# Designing a nanobody against a TrmB-domain protein

The target is a bacterial protein containing a transcription regulator TrmB N-terminal domain. Its site combines helices and loops, with hydrophobic side chains, exposed backbone and several glutamates.

Target sequence: MNNDHAKPSMNQEIFKLGFGVETISVYLLCCGLTDQGAVISTKNLLGVWNGKPEALYEGIKILEERNILLKIISDLEDKSVYKLTDIKSWKP

Starting nanobody: QVQLVESGGGLVQAGGSLRLSCAASGSTSSIYLMGWYRQAPGKQRELVAVIFLGLFTFYADSVEGRSTISSDNAKNTVYLQLSSLKPEDTAVYYCNAQTNGSESSGYAEQYWGQGTQVTVSS

Modelled complex:
């Protein structure tokens, strides 16, 4: 595995926001996909998600509500695509 | 329902080391995140290090390479080893634990210790 990433996508502020374990896990999976050059999509997240799908969808919803995730494609075969935002856009 | 007790703070010379301990008691089986924050006089509280799910560690840039967070799950205790200490590390260090409780609400219940003072003299 490549461990020489100059700048991982994860921002430590995620731990300060009081999110539950599933929401933090969704965020970290989004960061992992980004660091691997993969698309953050509902399909890709479901492919790596170990819990109930409802918890994944709730985590995505919470991250969207706080502007941590931004939906950029919503009409692709019921598979949404997202991107991580800059810390400055996050709603505390 | 979770109580956190910090220990290990004190006065240390610059370049020295300290090991902080945080013992958790109560409903500890639901803890998924533990960590250390610090607050220096006149500054906002800042994250120092966290351990997620007892395995994944994350560190603030200011202590990267000079700190190690670890856990002893049998004792419900988390440690922060600080080395190469600088006067800038002087602060009250607080332990934090987050639990998922019995509901998956997407938000944590958070618990804080009372803090332990670390003073680094030049």
């Amino acid at each position: 595995m490549n461990n020489d990433h100059a700048k991982p996508s994860m921002n430590q502020e995620i731990f300060k926001l009081g999110f539950g374990v599933e929401t933090i896990s969704v965020y970290l999976l989004c960061c992992g996909l980004t660091d691997q050059g993969a698309v953050i999509s509902t399909k890709n997240l479901l492919g790596v998600w170990n819990g109930k799908p409802e918890a994944l969808y709730e985590g995505i919803k919470i991250l969207e509500e706080r502007n941590i995730l931004l939906k950029i494609i919503s009409d692709l075969e019921d598979k949404s695509v997202y991107k991580l935002t800059d810390i400055k856009s996050w709603k505390p | 329902q979770v109580q956190l007790v910090e220990s290990g703070g004190g006065l240390v010379q610059a370049g020295g080391s300290l090991r902080l301990s945080c013992a958790a008691s109560g409903s500890t089986s639901s803890i998924y995140l533990m960590g250390w924050y610090r607050q220096a006089p006149g500054k906002q509280r800042e994250l120092v290090a966290v351990i997620f799910l007892g395995l994944f560690t994350f560190y603030a840039d200011s202590v990267e390479g000079r700190s190690t967070i670890s856990s002893d799950n049998a004792k419900n205790t988390v440690y922060l080893q600080l080395s190469s200490l600088k006067p800038e590390d002087t602060a009250v260090y607080y332990c934090n634990a987050q639990t998922n409780g019995s509901e998956s609400s997407g938000y944590a219940e958070q618990y804080w210790g009372q803090g332990t003072q670390v003073t680094v003299s030049s």

Numbering is sequential along each chain, and residues belong to the nanobody unless marked as the target's. All structures and binding changes here are computed, not measured. Each design modifies the baseline, the best design so far.

## Design 1: Y32F and L55V

Is the target predicted to be held more firmly?

Result: Yes, more firmly. In CDR1, F32 gives up tyrosine's hydrogen bond to the target's F19 backbone but adds target I24 to its contacts with target G20 and V21. N100 gains a bond to the target's V21 backbone. Position 55 makes no steady contact, so hydrophobic packing at 32 is the likelier explanation. Both substitutions carry forward.

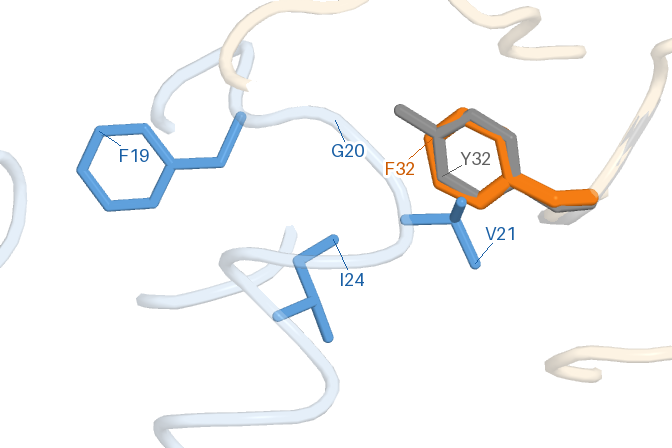
Y32F (old side chain gray, new orange) with target F19, G20, V21 and I24 (blue). These views use one predicted model apiece and draw its polar contacts as dashes; the description keeps to bonds found in a majority of the models.

## Design 2: A108D and Q110S

Does this pair give the target a stronger predicted partner?

Result: No, a much weaker one. In CDR3, D108 keeps the backbone bond to target G18 and presses against target G18 and F19, possibly burying an unpaired charge. S110 loses glutamine's light contact with target K16 and G18.

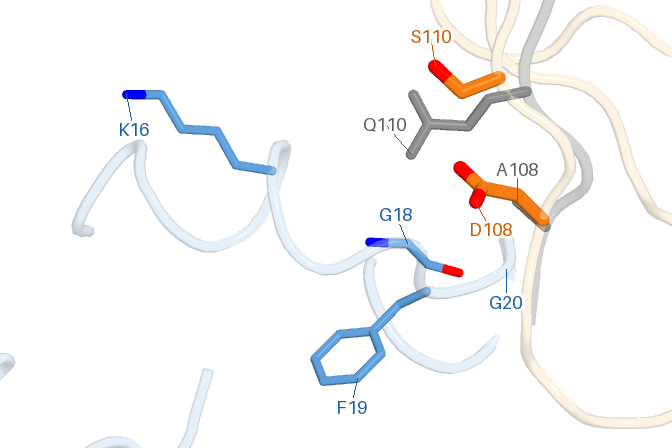
A108D and Q110S with target K16, G18 and F19.

## Design 3: F32Y and N100D

Is this variant predicted to improve on the baseline?

Result: No, it is a step backward. Y32 regains its backbone partner but leaves target I24. In CDR3, D100 loses asparagine's bond to target V21 and sits near target E22, which probably repels it.

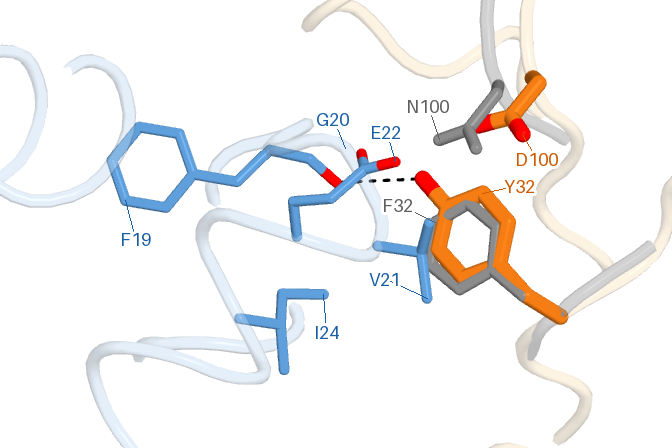
F32Y and N100D with target V21, E22 and I24.

## Design 4: F52L and N100H

How does modelled binding shift, if at all?

Result: It shifts downward. CDR2's F52 rests against target V21, I24 and L28, whereas the smaller leucine only grazes the last. H100 still touches target V21 but lacks the hydrogen bond. Either loss could matter.

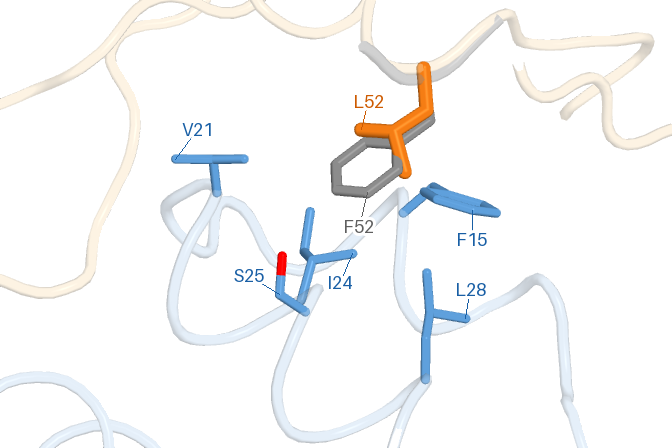
F52L with target V21, I24 and L28.

## Design 5: L53V and Y107G

Which way would predicted binding move?

Result: Downward. Glycine removes the CDR3 ring lying against target F19 and I62, while CDR2's shortened residue 53 nearly loses target V21. Reduced hydrophobic contact is the likely cost.

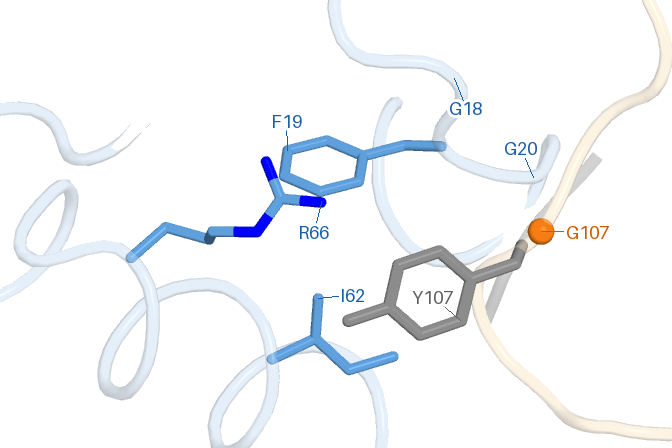
Y107G with target F19 and I62.

## Design 6: G101D and S105P

Do these substitutions hold the target more firmly in the model?

Result: Yes, more firmly. Position 101 makes no steady contact, and residue 105 moves from brushing target E22 to brushing target E58 and I62. N100 gains a hydrogen bond to target E22, while F58 leaves target L28. Proline may steady CDR3, though neither substitution is tested alone. Both join the baseline.

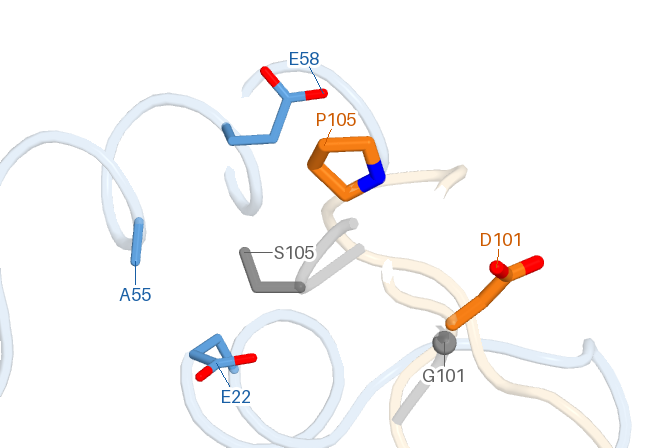
S105P and G101D with target E22, A55 and E58.

## Design 7: F32W and F58W

Is this expected to be a stronger partner?

Result: No, a far weaker one. W32 adds contact with target F19, and CDR2's W58 with target Q12, but Y59's backbone bond to that glutamine disappears. The larger rings may disturb the fit.

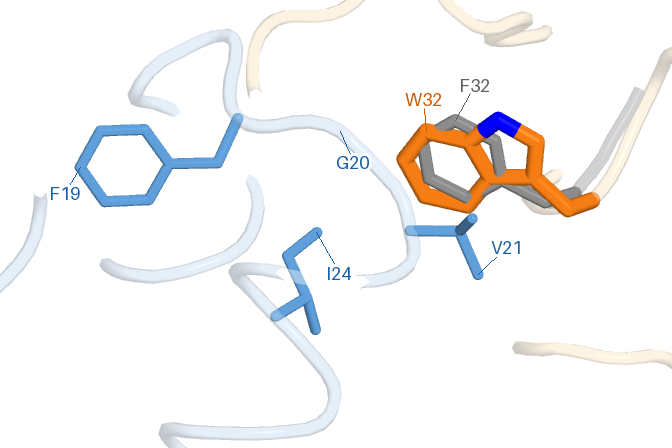
F32W with target F19, G20, V21 and I24.

## Design 8: F32D and Y59M

Is this a predicted improvement?

Result: No, a large step backward. D32 retains only target V21 from phenylalanine's contacts, and N100 loses its bonds to target V21 and E22. M59 preserves the backbone bond to target Q12, so suspicion falls on placing a charge against a hydrophobic patch.

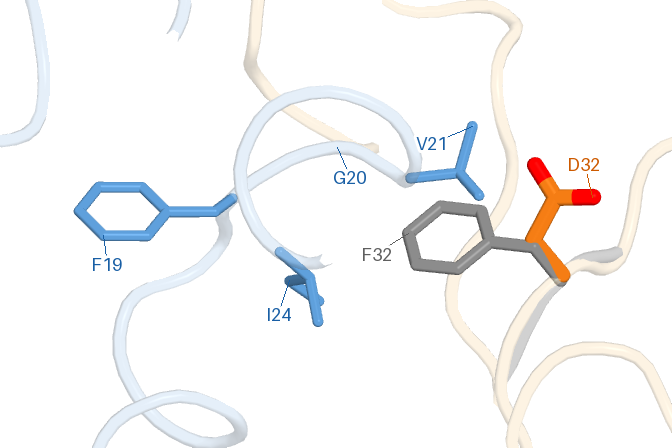
F32D with target G20, V21 and I24.

## Design 9: F32Y and L33Y

How does computed binding respond?

Result: It shifts sharply downward. Y32 again trades target I24 for a hydrogen bond, while Y33 touches target F15 as leucine does. Crowding at 33 is possible, but the contacts do not explain so large a drop.

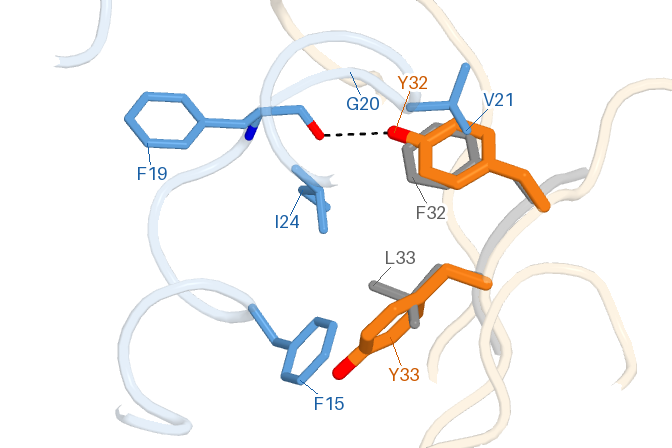
F32Y and L33Y with target F15, F19 and I24.

## Design 10: A108T and Q110L

If the baseline acquires these, where does predicted binding go?

Result: Far downward. In the baseline, A108 bonds backbone to backbone with target G18, which Q110 skims. The variant cannot be placed reliably, so crowding by the branched threonine is only a guess.

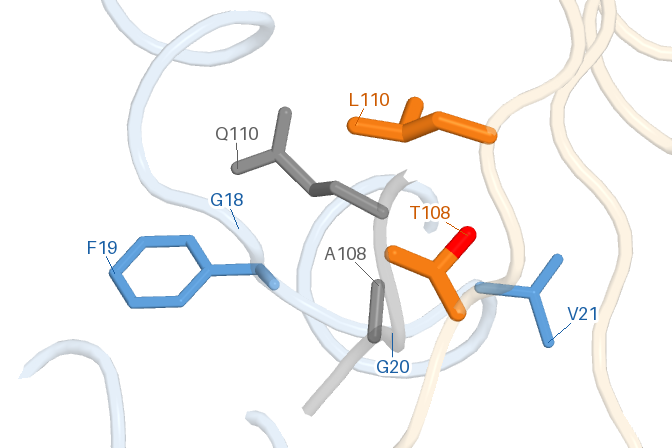
A108T and Q110L with target G18, F19 and G20.

## Design 11: F32I and Q98V

Is a firmer hold predicted?

Result: No, a much looser one. The binding arrangement is uncertain. Isoleucine lacks the ring covering target G20, V21 and I24, and valine cannot reproduce the side-chain bond from CDR3's Q98 to the target's F15 backbone. Both may contribute.

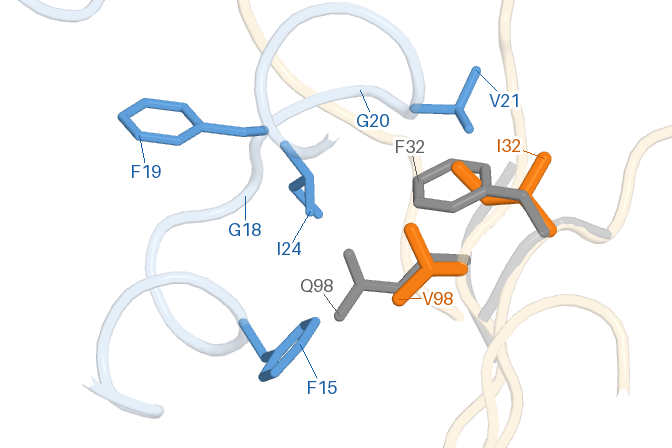
F32I and Q98V laid onto the earlier design's pose, with target F15, V21 and I24.

## Design 12: F52M and A108W

Does the target gain a stronger modelled partner?

Result: No, a far weaker one. No dependable complex emerges. Flexible methionine may poorly replace F52 against target F15, V21, I24 and L28, and tryptophan may not fit beside target G18.

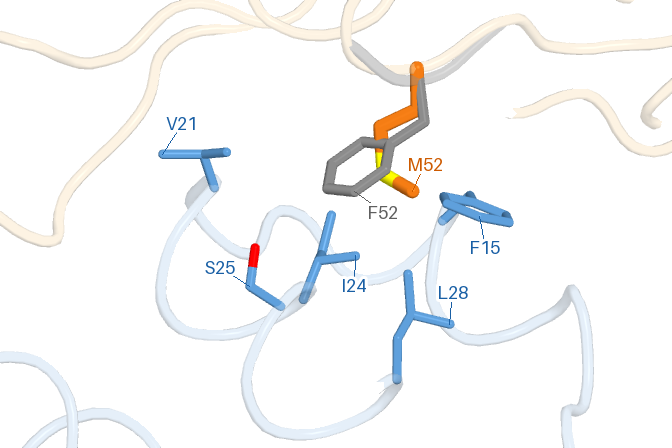
F52M laid onto the earlier design's pose, with target F15, V21, I24 and L28.

## Design 13: V50W and A108S

Is this variant predicted to beat the baseline?

Result: No, it is roughly equal. CDR2's W50 keeps target F15 and adds target Q12. S108 retains alanine's backbone bond and adds hydrogen bonds to the target's G18 and F19 backbone. These extra contacts bring no apparent net gain, and the baseline stays.

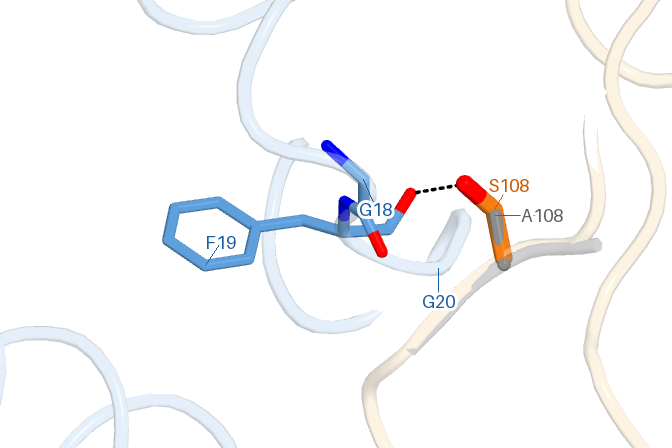
A108S with target G18, F19 and G20.

## Design 14: F32Y and A108Y

How does predicted binding shift, if at all?

Result: It falls steeply. The new contacts are uncertain. Y32 loses target I24 in earlier designs, and a ring at 108 may obstruct the backbone pairing with target G18.

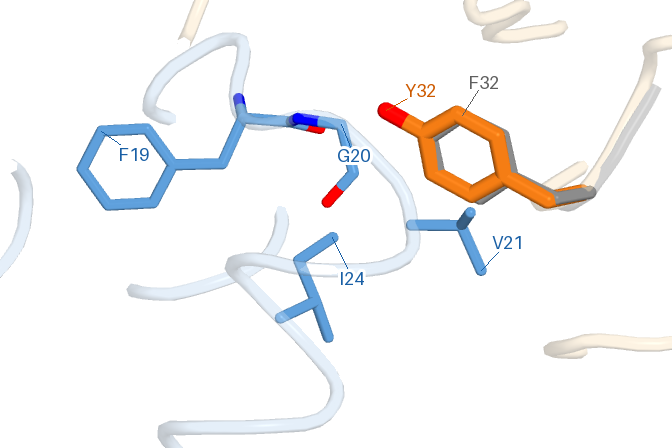
F32Y laid onto the earlier design's pose, with target F19, G20, V21 and I24.

## Design 15: Y107A and A108G

Which direction would modelled binding take?

Result: Far downward. A107 loses the ring's contacts with target F19 and I62, and G108 loses the backbone bond to target G18, perhaps through added flexibility. F58 regains target L28, evidently without compensating.

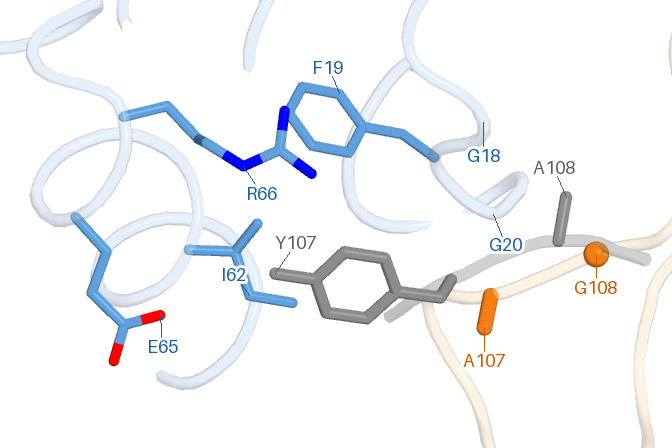
Y107A and A108G with target G18, F19 and I62.

## Design 16: F52Q and A108Q

Is the target expected to be bound more firmly?

Result: No, much less firmly. The model offers no trustworthy placement. Polar Q52 probably suits the target's hydrophobic patch less than phenylalanine does, while Q108 may be too long beside target G18.

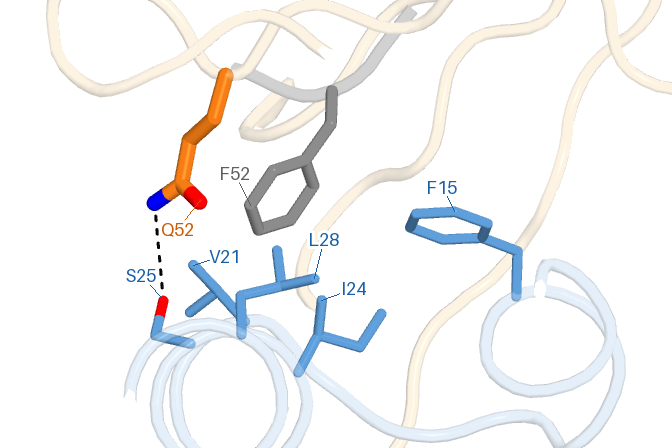
F52Q with target F15, V21, I24 and L28.

## Design 17: F58I and A108Y

Does this make a stronger predicted partner?

Result: No, a much weaker one. Isoleucine removes the ring lying on target M10 and F15, and tyrosine adds bulk near target G18. With the geometry unresolved, either could be responsible.

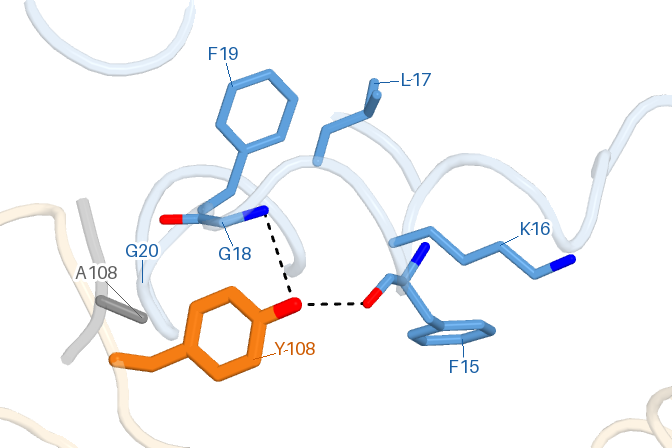
A108Y with target K16, G18 and F19.

## Design 18: F32I and G106V

Is an improvement predicted here?

Result: No, a large step backward. The baseline's G106 makes backbone bonds to target G20 and T23. Valine may hinder that close approach, compounding the loss of F32's ring, although the variant's position is unclear.

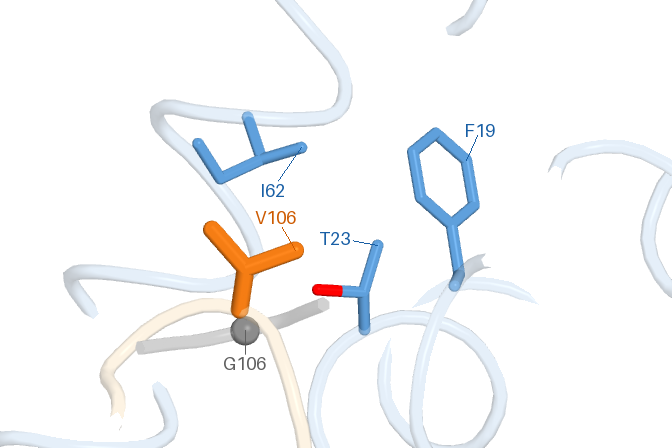
G106V with target F19, T23 and I62.

## Design 19: M34R and T99V

How does computed binding shift, if at all?

Result: It shifts upward. Neither 34 in CDR1 nor 99 in CDR3 steadily touches the target, before or after. Contacts do not explain the gain, though an effect on loop shape is possible. Both substitutions are kept.

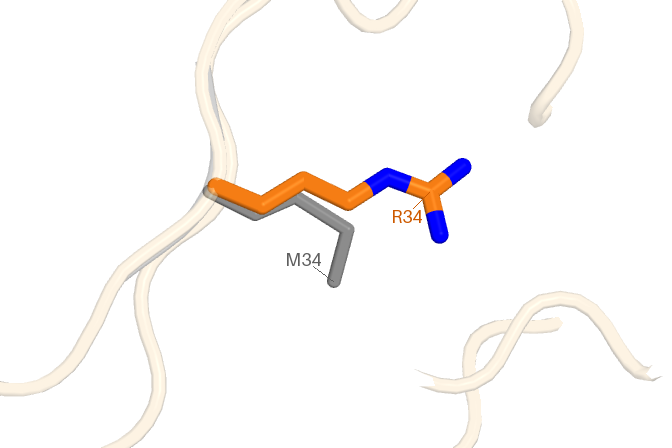
M34R, with no target residue close enough to draw.

## What this target wants from a binder

Design 19 is the overall best, carrying Y32F, M34R, L55V, T99V, G101D and S105P. It is predicted to bind far better than the starting nanobody.

Final sequence: QVQLVESGGGLVQAGGSLRLSCAASGSTSSIFLRGWYRQAPGKQRELVAVIFLGVFTFYADSVEGRSTISSDNAKNTVYLQLSSLKPEDTAVYYCNAQVNDSESPGYAEQYWGQGTQVTVSS

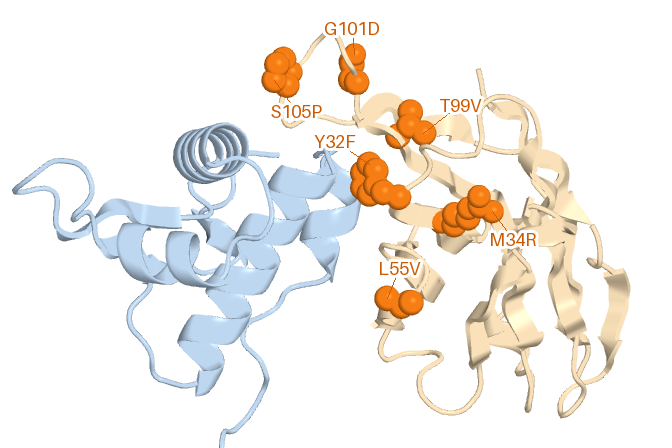
The final complex, with the target pale blue, the nanobody pale orange and side chains that differ from the start as orange spheres.

The predictions favor hydrophobic cover for the target's F15, V21, I24 and L28, supplied by phenylalanines at 32, 52 and 58 with support from L33, L47, V50 and L53. They also favor Y107's aromatic ring against target F19 and I62.

Around these patches, the preferred design uses hydrogen bonds. The neutral amides Q98 and N100 reach the target's backbone, and N100 also reaches target E22. The backbones of Y59, G106 and A108 bond to target Q12, G20 and G18, respectively. Glycine appears to suit 106, and alanine or serine 108.

The predictions discourage aspartate at 32, 100 or 108, bulk or glycine at 108, and removing or enlarging the interface rings. Because every substitution is tested in a pair, these single-position preferences remain inferences.